Interviewer: The target is bacterial guanylate kinase: MKNFFIISGSSGSGKTTLLELLSRDLNMDISVSCTTRNKRKYEIDGVHYSFISEKKFQDMINENKFLEYENVHGDLYGTPLDSLKGYLEENKSLFLELDVKGALSLKKIYPSNTISIFLSPPNLDELRKRLVNRSTESEQEIEKRLSRFEQEDNLKKEFDYTLINDNFETTFEVLKKMIISFKEKD

The starting minibinder is: RRALTPDAERLLEFLERYLRRSPELGVSDAEVDAFRDAAARGGSDSDSVKEAFQRFLRRHDARRARRR

Here is the predicted structure of the unmutated complex.
């Protein structure tokens, strides 16, 4: 039984939007990360994030309760391990949006229950064009994103599958077929 | 309003079709029209359309949670 479907890829790949649609079409949950940042007006605790205190987050770190965690601009984000065990026990499937490091960690812990998928832009030049055209970031920020992507792209061989993410609708349909095929084999 | 890029236009059209074809989501045609208008105002690229869609879903999910 494949329980964990990991989607990784660079910023701007549309992973979050893809997963929101796939989650609805396939009646699958998306992993809810813990965060220490304040909830925004339209967010729902337990749906978009599990909003917890810094003290609680640190307690969970000390108790080894995270698969992975990261500090992003002073706010902590992490994937709780206990949420994963329930899906194994109930024989249910779960989407996870993880960076490459988190994806490899989860695949190492549950190798027979996990499918890892990397979403790649058609090429680096196309990614650069997309980031430049957004016009909301400095050249330095764009270079940092491209450098991080190159590092992550070098690790795509470690993933079970790599998909070229050129057209959102095509990527959505390919992912949907792929996931259905794994669920039907069970 | 700035013109959407071709990729942004294709994405917006797909998301509109998706919302209209999924009656179990409980999204009215008027709400889809409001989403389309908000997405067209937000910016010209695919990322702006994705952000508008996520804000739309968050508001929609919040309204459904209150009615339960």
């Amino acid at each position: 039984m494949k329980n964990f479907f990991i989607i990784s890829g660079s910023s701007g790949s549309g992973k979050t939007t893809l997963l929101e649609l796939l989650s609805r079409d396939l009646n699958m949950d998306i992993s809810v990360s813990c965060t220490t940042r304040n909830k925004r007006k339209y967010e729902i605790d337990g749906v978009h994030y599990s909003f917890i205190s810094e003290k609680k987050f640190q307690d969970m770190i000390n108790e080894n309760k995270f698969l992975e965690y990261e500090n992003v601009h002073g706010d902590l984000y992490g994937t709780p391990l206990d949420s994963l065990k329930g899906y194994l026990e109930e024989n249910k499937s779960l989407f996870l949006e993880l960076d490459v490091k988190g994806a490899l960690s989860l695949k190492k812990i549950y190798p027979s229950n996990t499918i890892s998928i990397f979403l790649s832009p058609p090429n680096l030049d196309e990614l650069r064009k997309r980031l430049v055209n957004r016009s909301t970031e400095s050249e330095q920020e764009i270079e940092k994103r491209l450098s991080r992507f190159e590092q992550e792209d070098n690790l795509k061989k470690e993933f079970d599958y790599t998909l070229i993410n050129d057209n959102f609708e095509t990527t959505f349909e390919v992912l949907k077929k792929m996931i259905i095929s794994f669920k039907e084999k069970d | 309003r700035r013109a959407l890029t071709p990729d942004a236009e294709r994405l917006l059209e797909f998301l509109e079709r998706y919302l209209r074809r999924s009656p179990e989501l409980g999204v009215s045609d008027a709400e889809v029209d409001a989403f389309r208008d908000a997405a067209a105002r937000g910016g010209s690229d695919s990322d702006s359309v994705k952000e508008a869609f996520q804000r739309f879903l968050r508001r929609h999910d919040a309204r459904r949670a209150r009615r339960r």

Designer: All structures and outcomes here are computed predictions, with no binding measurements behind them.

Interviewer: Round one is F14W+Q54T. The binder's F14, in helix 1, nestles against target L21, F168, E169 and F172; its Q54, in helix 3, touches target T16 and hydrogen-bonds to T17.

Designer: Predicted binding is about unchanged, so the starting design remains the template. Tryptophan loses target F168 and threonine loses T16, but a large ring and the hydrogen bond survive, which may suffice.

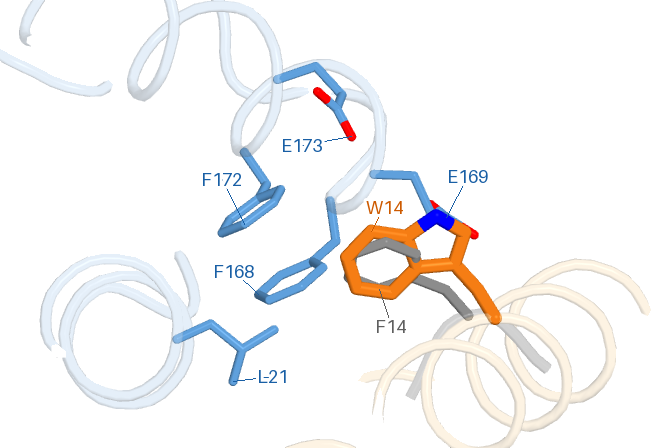
F14W near target L21, F168 and F172, with the old side chain gray, the new orange and target residues blue. Only one of the repeated predictions is pictured each time, with dashes for its possible hydrogen bonds; the discussion ignores those that don't recur across predictions.

Interviewer: What about F14R+D45E+Q54S+D61F? Besides F14 and Q54, this changes loop residue D45, which grazes target N133 and R134, and D61, salt-bridged to target R24.

Designer: Expect a much weaker binder, with no reliable placement. Charge in a greasy patch and removal of a salt bridge are both plausible causes.

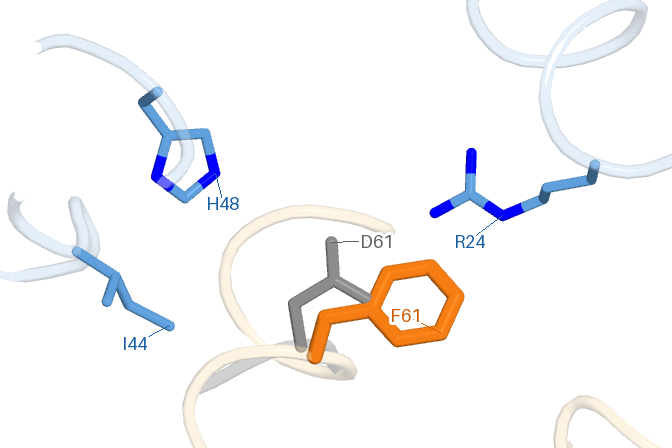
D61F near target R24, overlaid on the template's pose.

Interviewer: And F14K+R58I, where helix 3's R58 rests against target H48?

Designer: This too is expected to be a far weaker binder, and its position is uncertain. Lysine probably suits the target's hydrophobic patch poorly, though R58I could contribute.

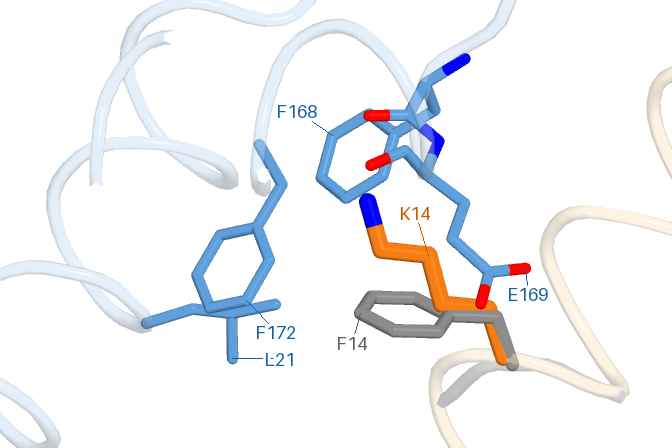
F14K near target L21 and F172, overlaid on the template's pose.

Interviewer: In L15A+L25F, helix 1's L15 skims target L21, and loop residue L25 leans on target R24.

Designer: Predicted binding hardly moves, and the template stays. Alanine makes no lasting contact and phenylalanine only brushes R24. New salt bridges, from binder R21 and R58 to target D25 and E20, may offset lost contacts around target T17.

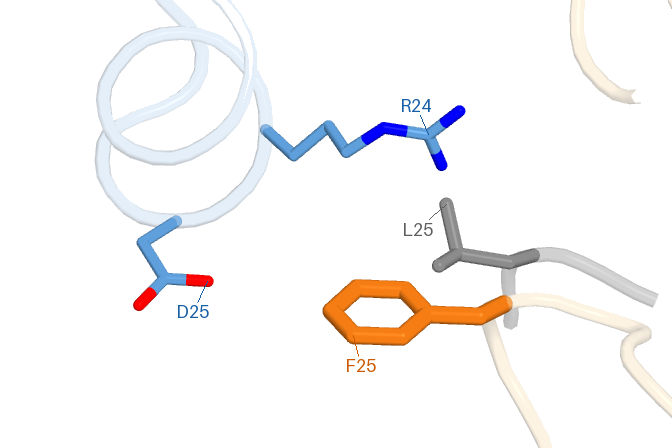
L25F beside target R24 and D25.

Interviewer: Next is L11I+R58F. Binder L11 touches target F168, and R58 meets H48.

Designer: It should bind about equally well, so neither replacement is kept. Isoleucine holds F168, while phenylalanine spreads across target Y42, E43, I44 and H48. That broader contact brings no evident gain.

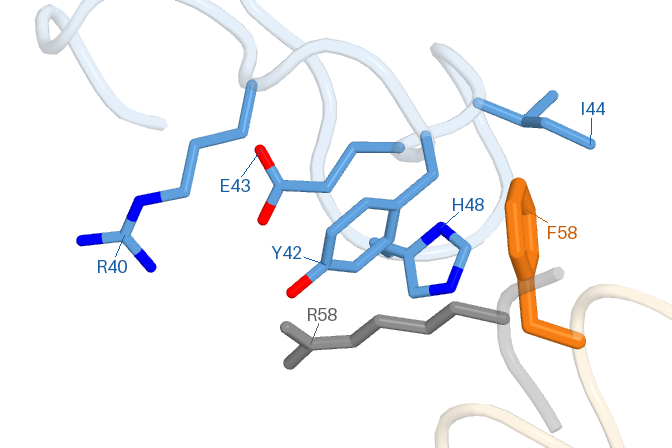
R58F among target Y42, E43, I44 and H48.

Interviewer: How about R17V+R58W? Binder R17 forms a salt bridge with target E169, and R58 again starts against H48.

Designer: A much weaker binder is expected, without a dependable pose. Valine cannot make that bridge, and tryptophan may be too bulky; their effects can't be separated.

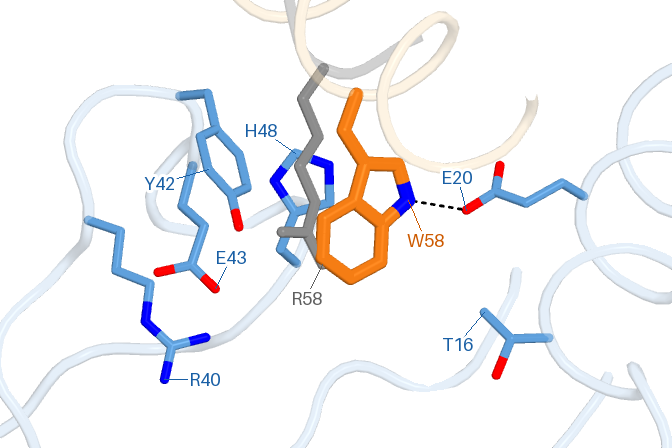
R58W near target Y42, E43 and H48.

Interviewer: Then F14Y+L15R+D47E+A62G. Binder F14 and L15 meet the target's L21 patch, D47 pairs with target R134, and A62 grazes target Y42 and I44.

Designer: The prediction is a far weaker binder with no settled position. Polar groups may disturb the hydrophobic patch, and glycine may loosen helix 3.

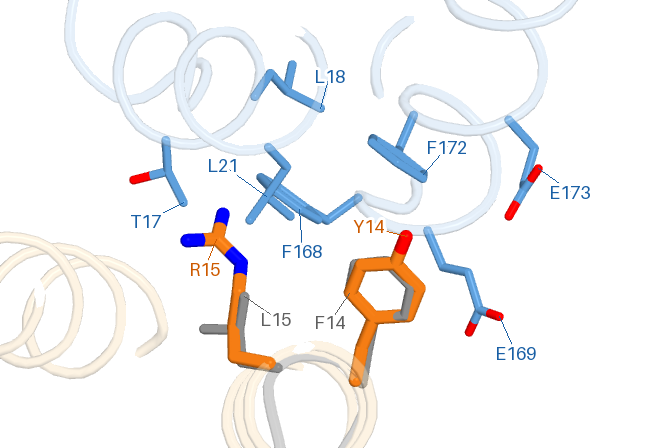
F14Y+L15R near target L21 and F168, overlaid on the template's pose.

Interviewer: R17L+L57F changes the partner of target E169, plus a helix 3 leucine lying against target E20 and R24.

Designer: That is expected to be a weaker binder. Phenylalanine keeps both neighbours, but L17 has no steady partner, and binder F14 and Q54 lose target L21 and T17, respectively. The missing bridge may matter, although round one tolerates its loss.

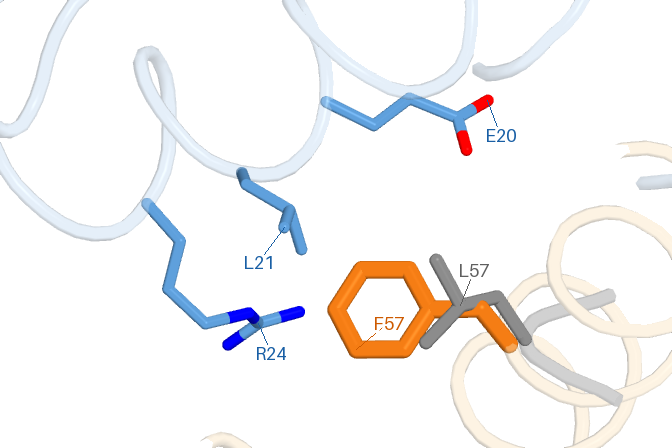
L57F beside target E20 and R24.

Interviewer: What of D45H+K50R? Binder D45 skims target N133 and R134; K50, in helix 3, touches target G14 and hydrogen-bonds to G12's backbone.

Designer: This is expected to be a stronger binder and becomes the template. Arginine keeps both contacts and adds target T17, while binder R55 reaches target Y42. Histidine has no steady contact. Arginine's broad hydrogen-bonding tip may suit this glycine-rich loop, but either replacement could be responsible.

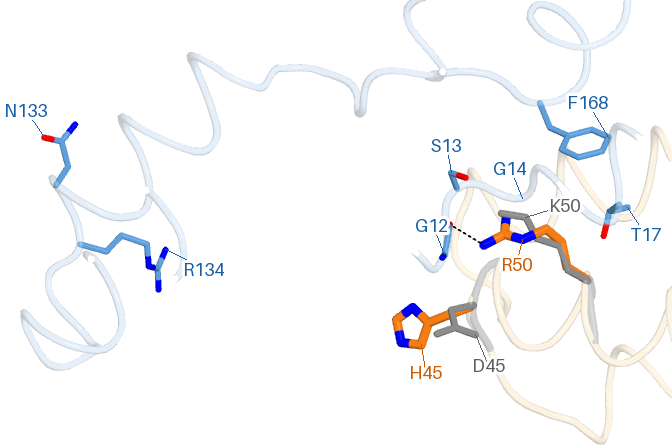
D45H+K50R with target G12, G14, T17, N133 and R134.

Interviewer: On that template comes L15Y+D61L. Binder L15 brushes target L21 and F168, and D61 pairs with R24.

Designer: It comes out as a weaker binder in the prediction. Tyrosine fits against target T17, L21 and F168, but leucine touches R24 without pairing charges. Binder R50's backbone hydrogen bond goes too, so the polar losses probably outweigh the added packing.

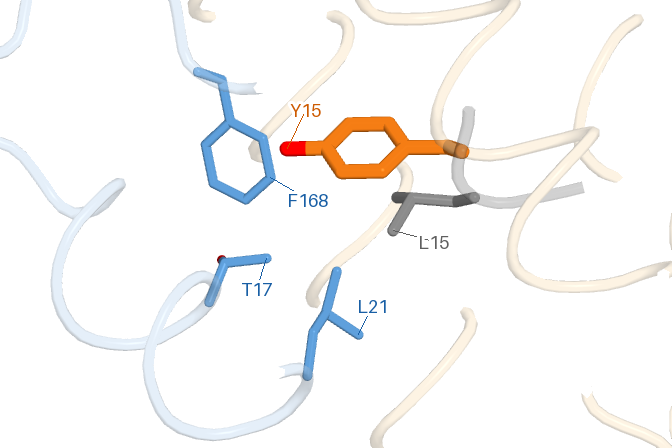
L15Y beside target T17, L21 and F168.

Interviewer: And Y18L+L25I? Helix 1's Y18 lies against target L21 and D25, hydrogen-bonding to D25 and L21's backbone. Binder L25 touches R24.

Designer: We expect a much weaker binder. Isoleucine retains R24, and L18 meets target L21 and F172 but cannot replace tyrosine's hydrogen bonds, a likely cause. Binder R50 also loses its bond to target G12.

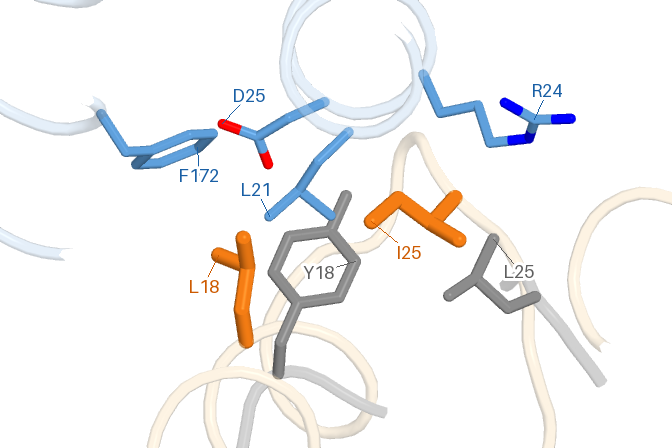
Y18L+L25I near target L21, R24 and D25.

Interviewer: Y18K+R59N changes that tyrosine again, along with binder R59, which rests on target Y42.

Designer: A weaker binder is predicted. Lysine bridges to target D25 and touches F172, but leaves L21 and approaches the like-charged K176. Asparagine only grazes Y42. Charge pairing may be a poor substitute for the ring.

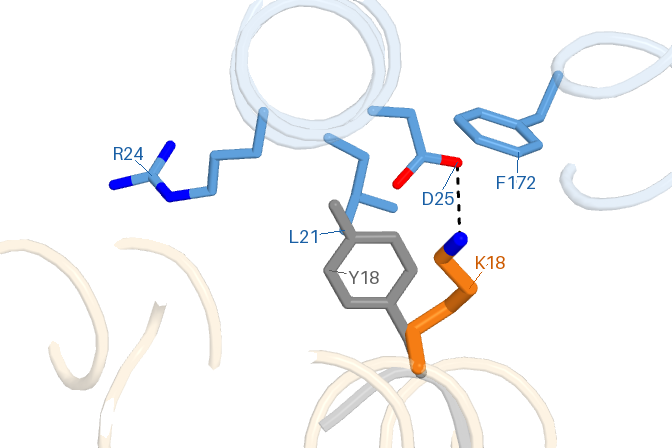
Y18K near target L21, D25 and F172.

Interviewer: Next, F14A+A62G. Binder F14 covers the target's L21 patch, and A62 now touches target I44.

Designer: That should be a far weaker binder, with no trustworthy pose. Both replacements remove hydrophobic contact, and alanine likely leaves a hollow where the ring sat.

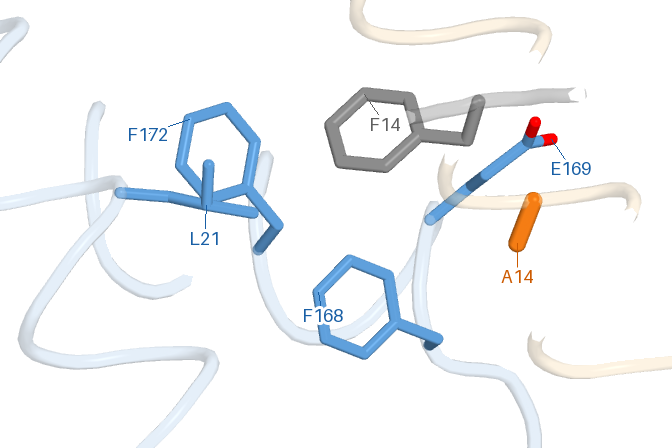
F14A facing target L21, F168 and F172.

Interviewer: What about F14Y+L25K, at the binder positions facing that patch and target R24?

Designer: Again a much weaker binder is expected. Tyrosine hydrogen-bonds to target E173 and keeps F168 and E169, but loses L21 and F172; perhaps its hydroxyl draws the ring away. Lysine makes no steady contact, possibly repelled by R24.

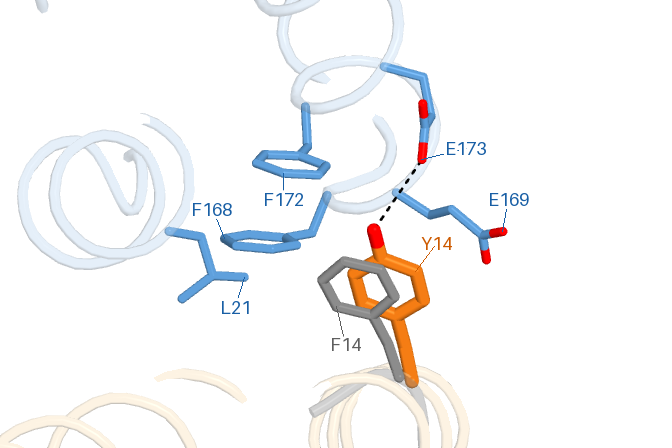
F14Y among target L21, F168, F172 and E173.

Interviewer: Y18D+Q54H replaces the binder's hydrogen-bond partners for target L21, D25 and T17.

Designer: The model suggests a far weaker binder and cannot place it with confidence. Aspartate would plausibly repel target D25, though histidine may share the blame.

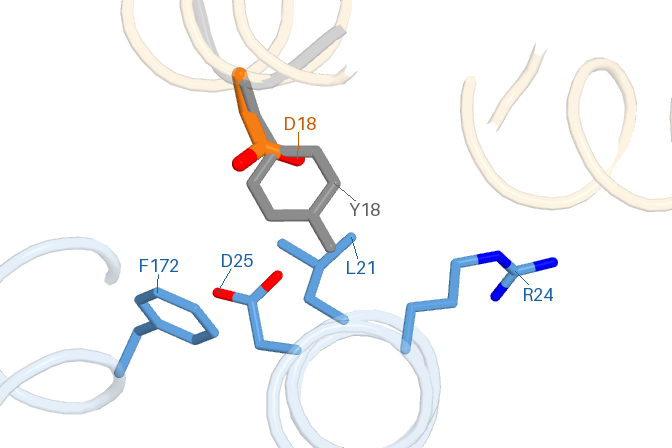
Y18D near target L21 and D25, overlaid on the template's pose.

Interviewer: Now Y18W+S44P. Binder Y18 holds target L21 and D25, while loop residue S44 has no regular partner.

Designer: Expect a stronger binder, and both replacements enter the template. Tryptophan spans target L21, R24 and D25 and still hydrogen-bonds to D25, while binder L15 settles against L21. A larger ring with a hydrogen-bond donor seems suitable, though proline, without lasting target contact, might help by stiffening the loop.

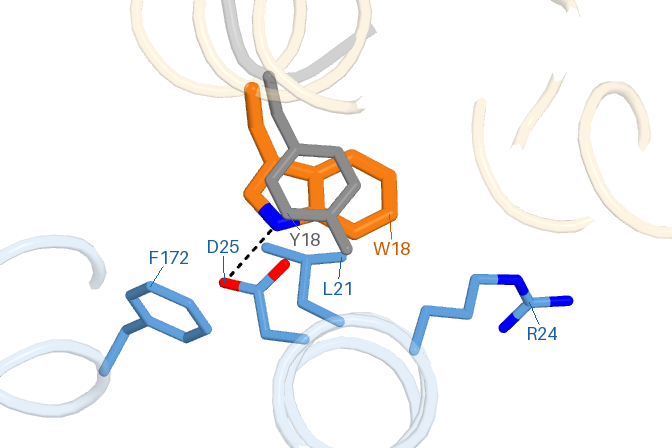
Y18W beside target L21, R24 and D25.

Interviewer: Then L11I+D47E+Q54L+H60N. Binder L11 touches target F168 and Q54 bonds to T17; D47 and H60 currently lack steady contacts.

Designer: This is predicted to be a stronger binder, and all four carry forward. The longer glutamate forms a salt bridge with target R134, and leucine lies across target T16, T17 and E20, apparently trading a hydrogen bond for wider packing. Isoleucine keeps F168, and asparagine stays free. No single replacement can be credited.

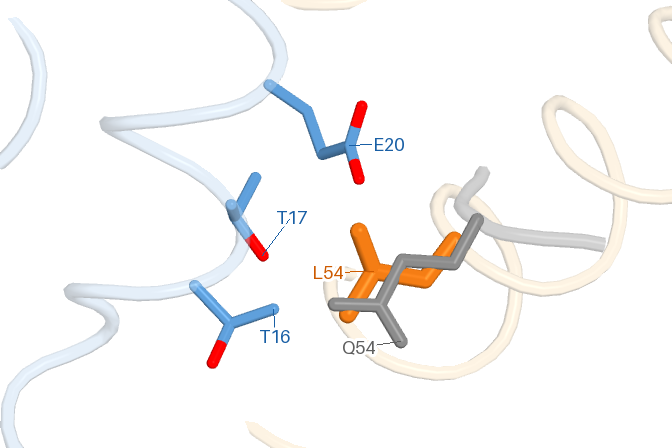
Q54L against target T16, T17 and E20.

Interviewer: And L15N+L57I, where the binder's leucines touch target L21 and R24, respectively?

Designer: A much weaker binder is expected, with no convincing pose. Asparagine brings polarity to a hydrophobic contact, and isoleucine's branching may fit the helix poorly.

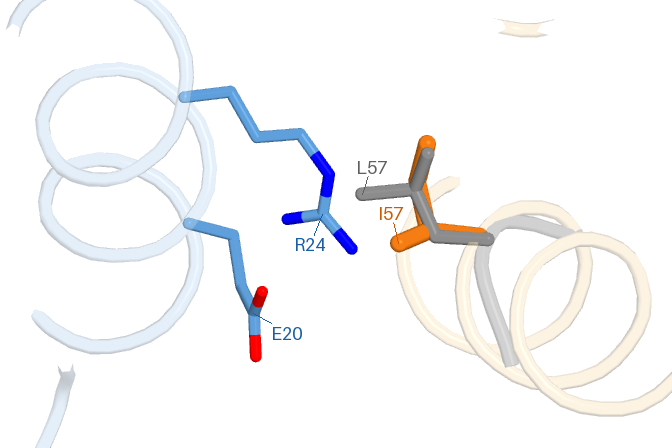
L57I near target E20 and R24, overlaid on the template's pose.

Interviewer: Which design is best overall?

Designer: The round seventeen template, carrying L11I+Y18W+S44P+D45H+D47E+K50R+Q54L+H60N. It has a confidently modelled interface and is expected to be a much stronger binder than the start: RRALTPDAERILEFLERWLRRSPELGVSDAEVDAFRDAAARGGPHSESVREAFLRFLRRNDARRARRR

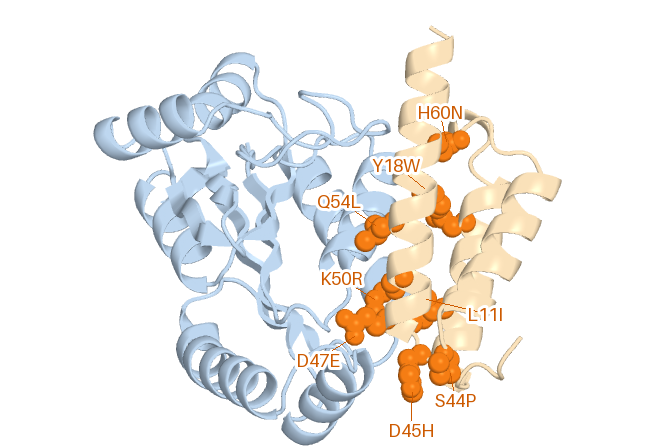
The final complex, target pale blue and binder pale orange, with changed side chains as orange spheres.

Interviewer: So what does this target want?

Designer: On binder helix 1, the predictions favor phenylalanine at 14 against target L21, F168 and F172, flanked by aliphatic residues at 11 and 15. Position 18 suits a large ring that can hydrogen-bond to target D25, preferably tryptophan.

On helix 3, they favor arginine at 50 for the target's G12 loop, and leucines at 54 and 57 against target T17 and R24. Complementary charges surround these contacts: binder R17, E47 and D61 pair with target E169, R134 and R24.

Since replacements always come in groups, the warnings are inferences. The predictions disfavor small, charged or hydroxyl-bearing residues at 14, losing the ring at 18, polar residues at 15, glycine at 62, and hydrophobic replacements for the charges at 17 and 61.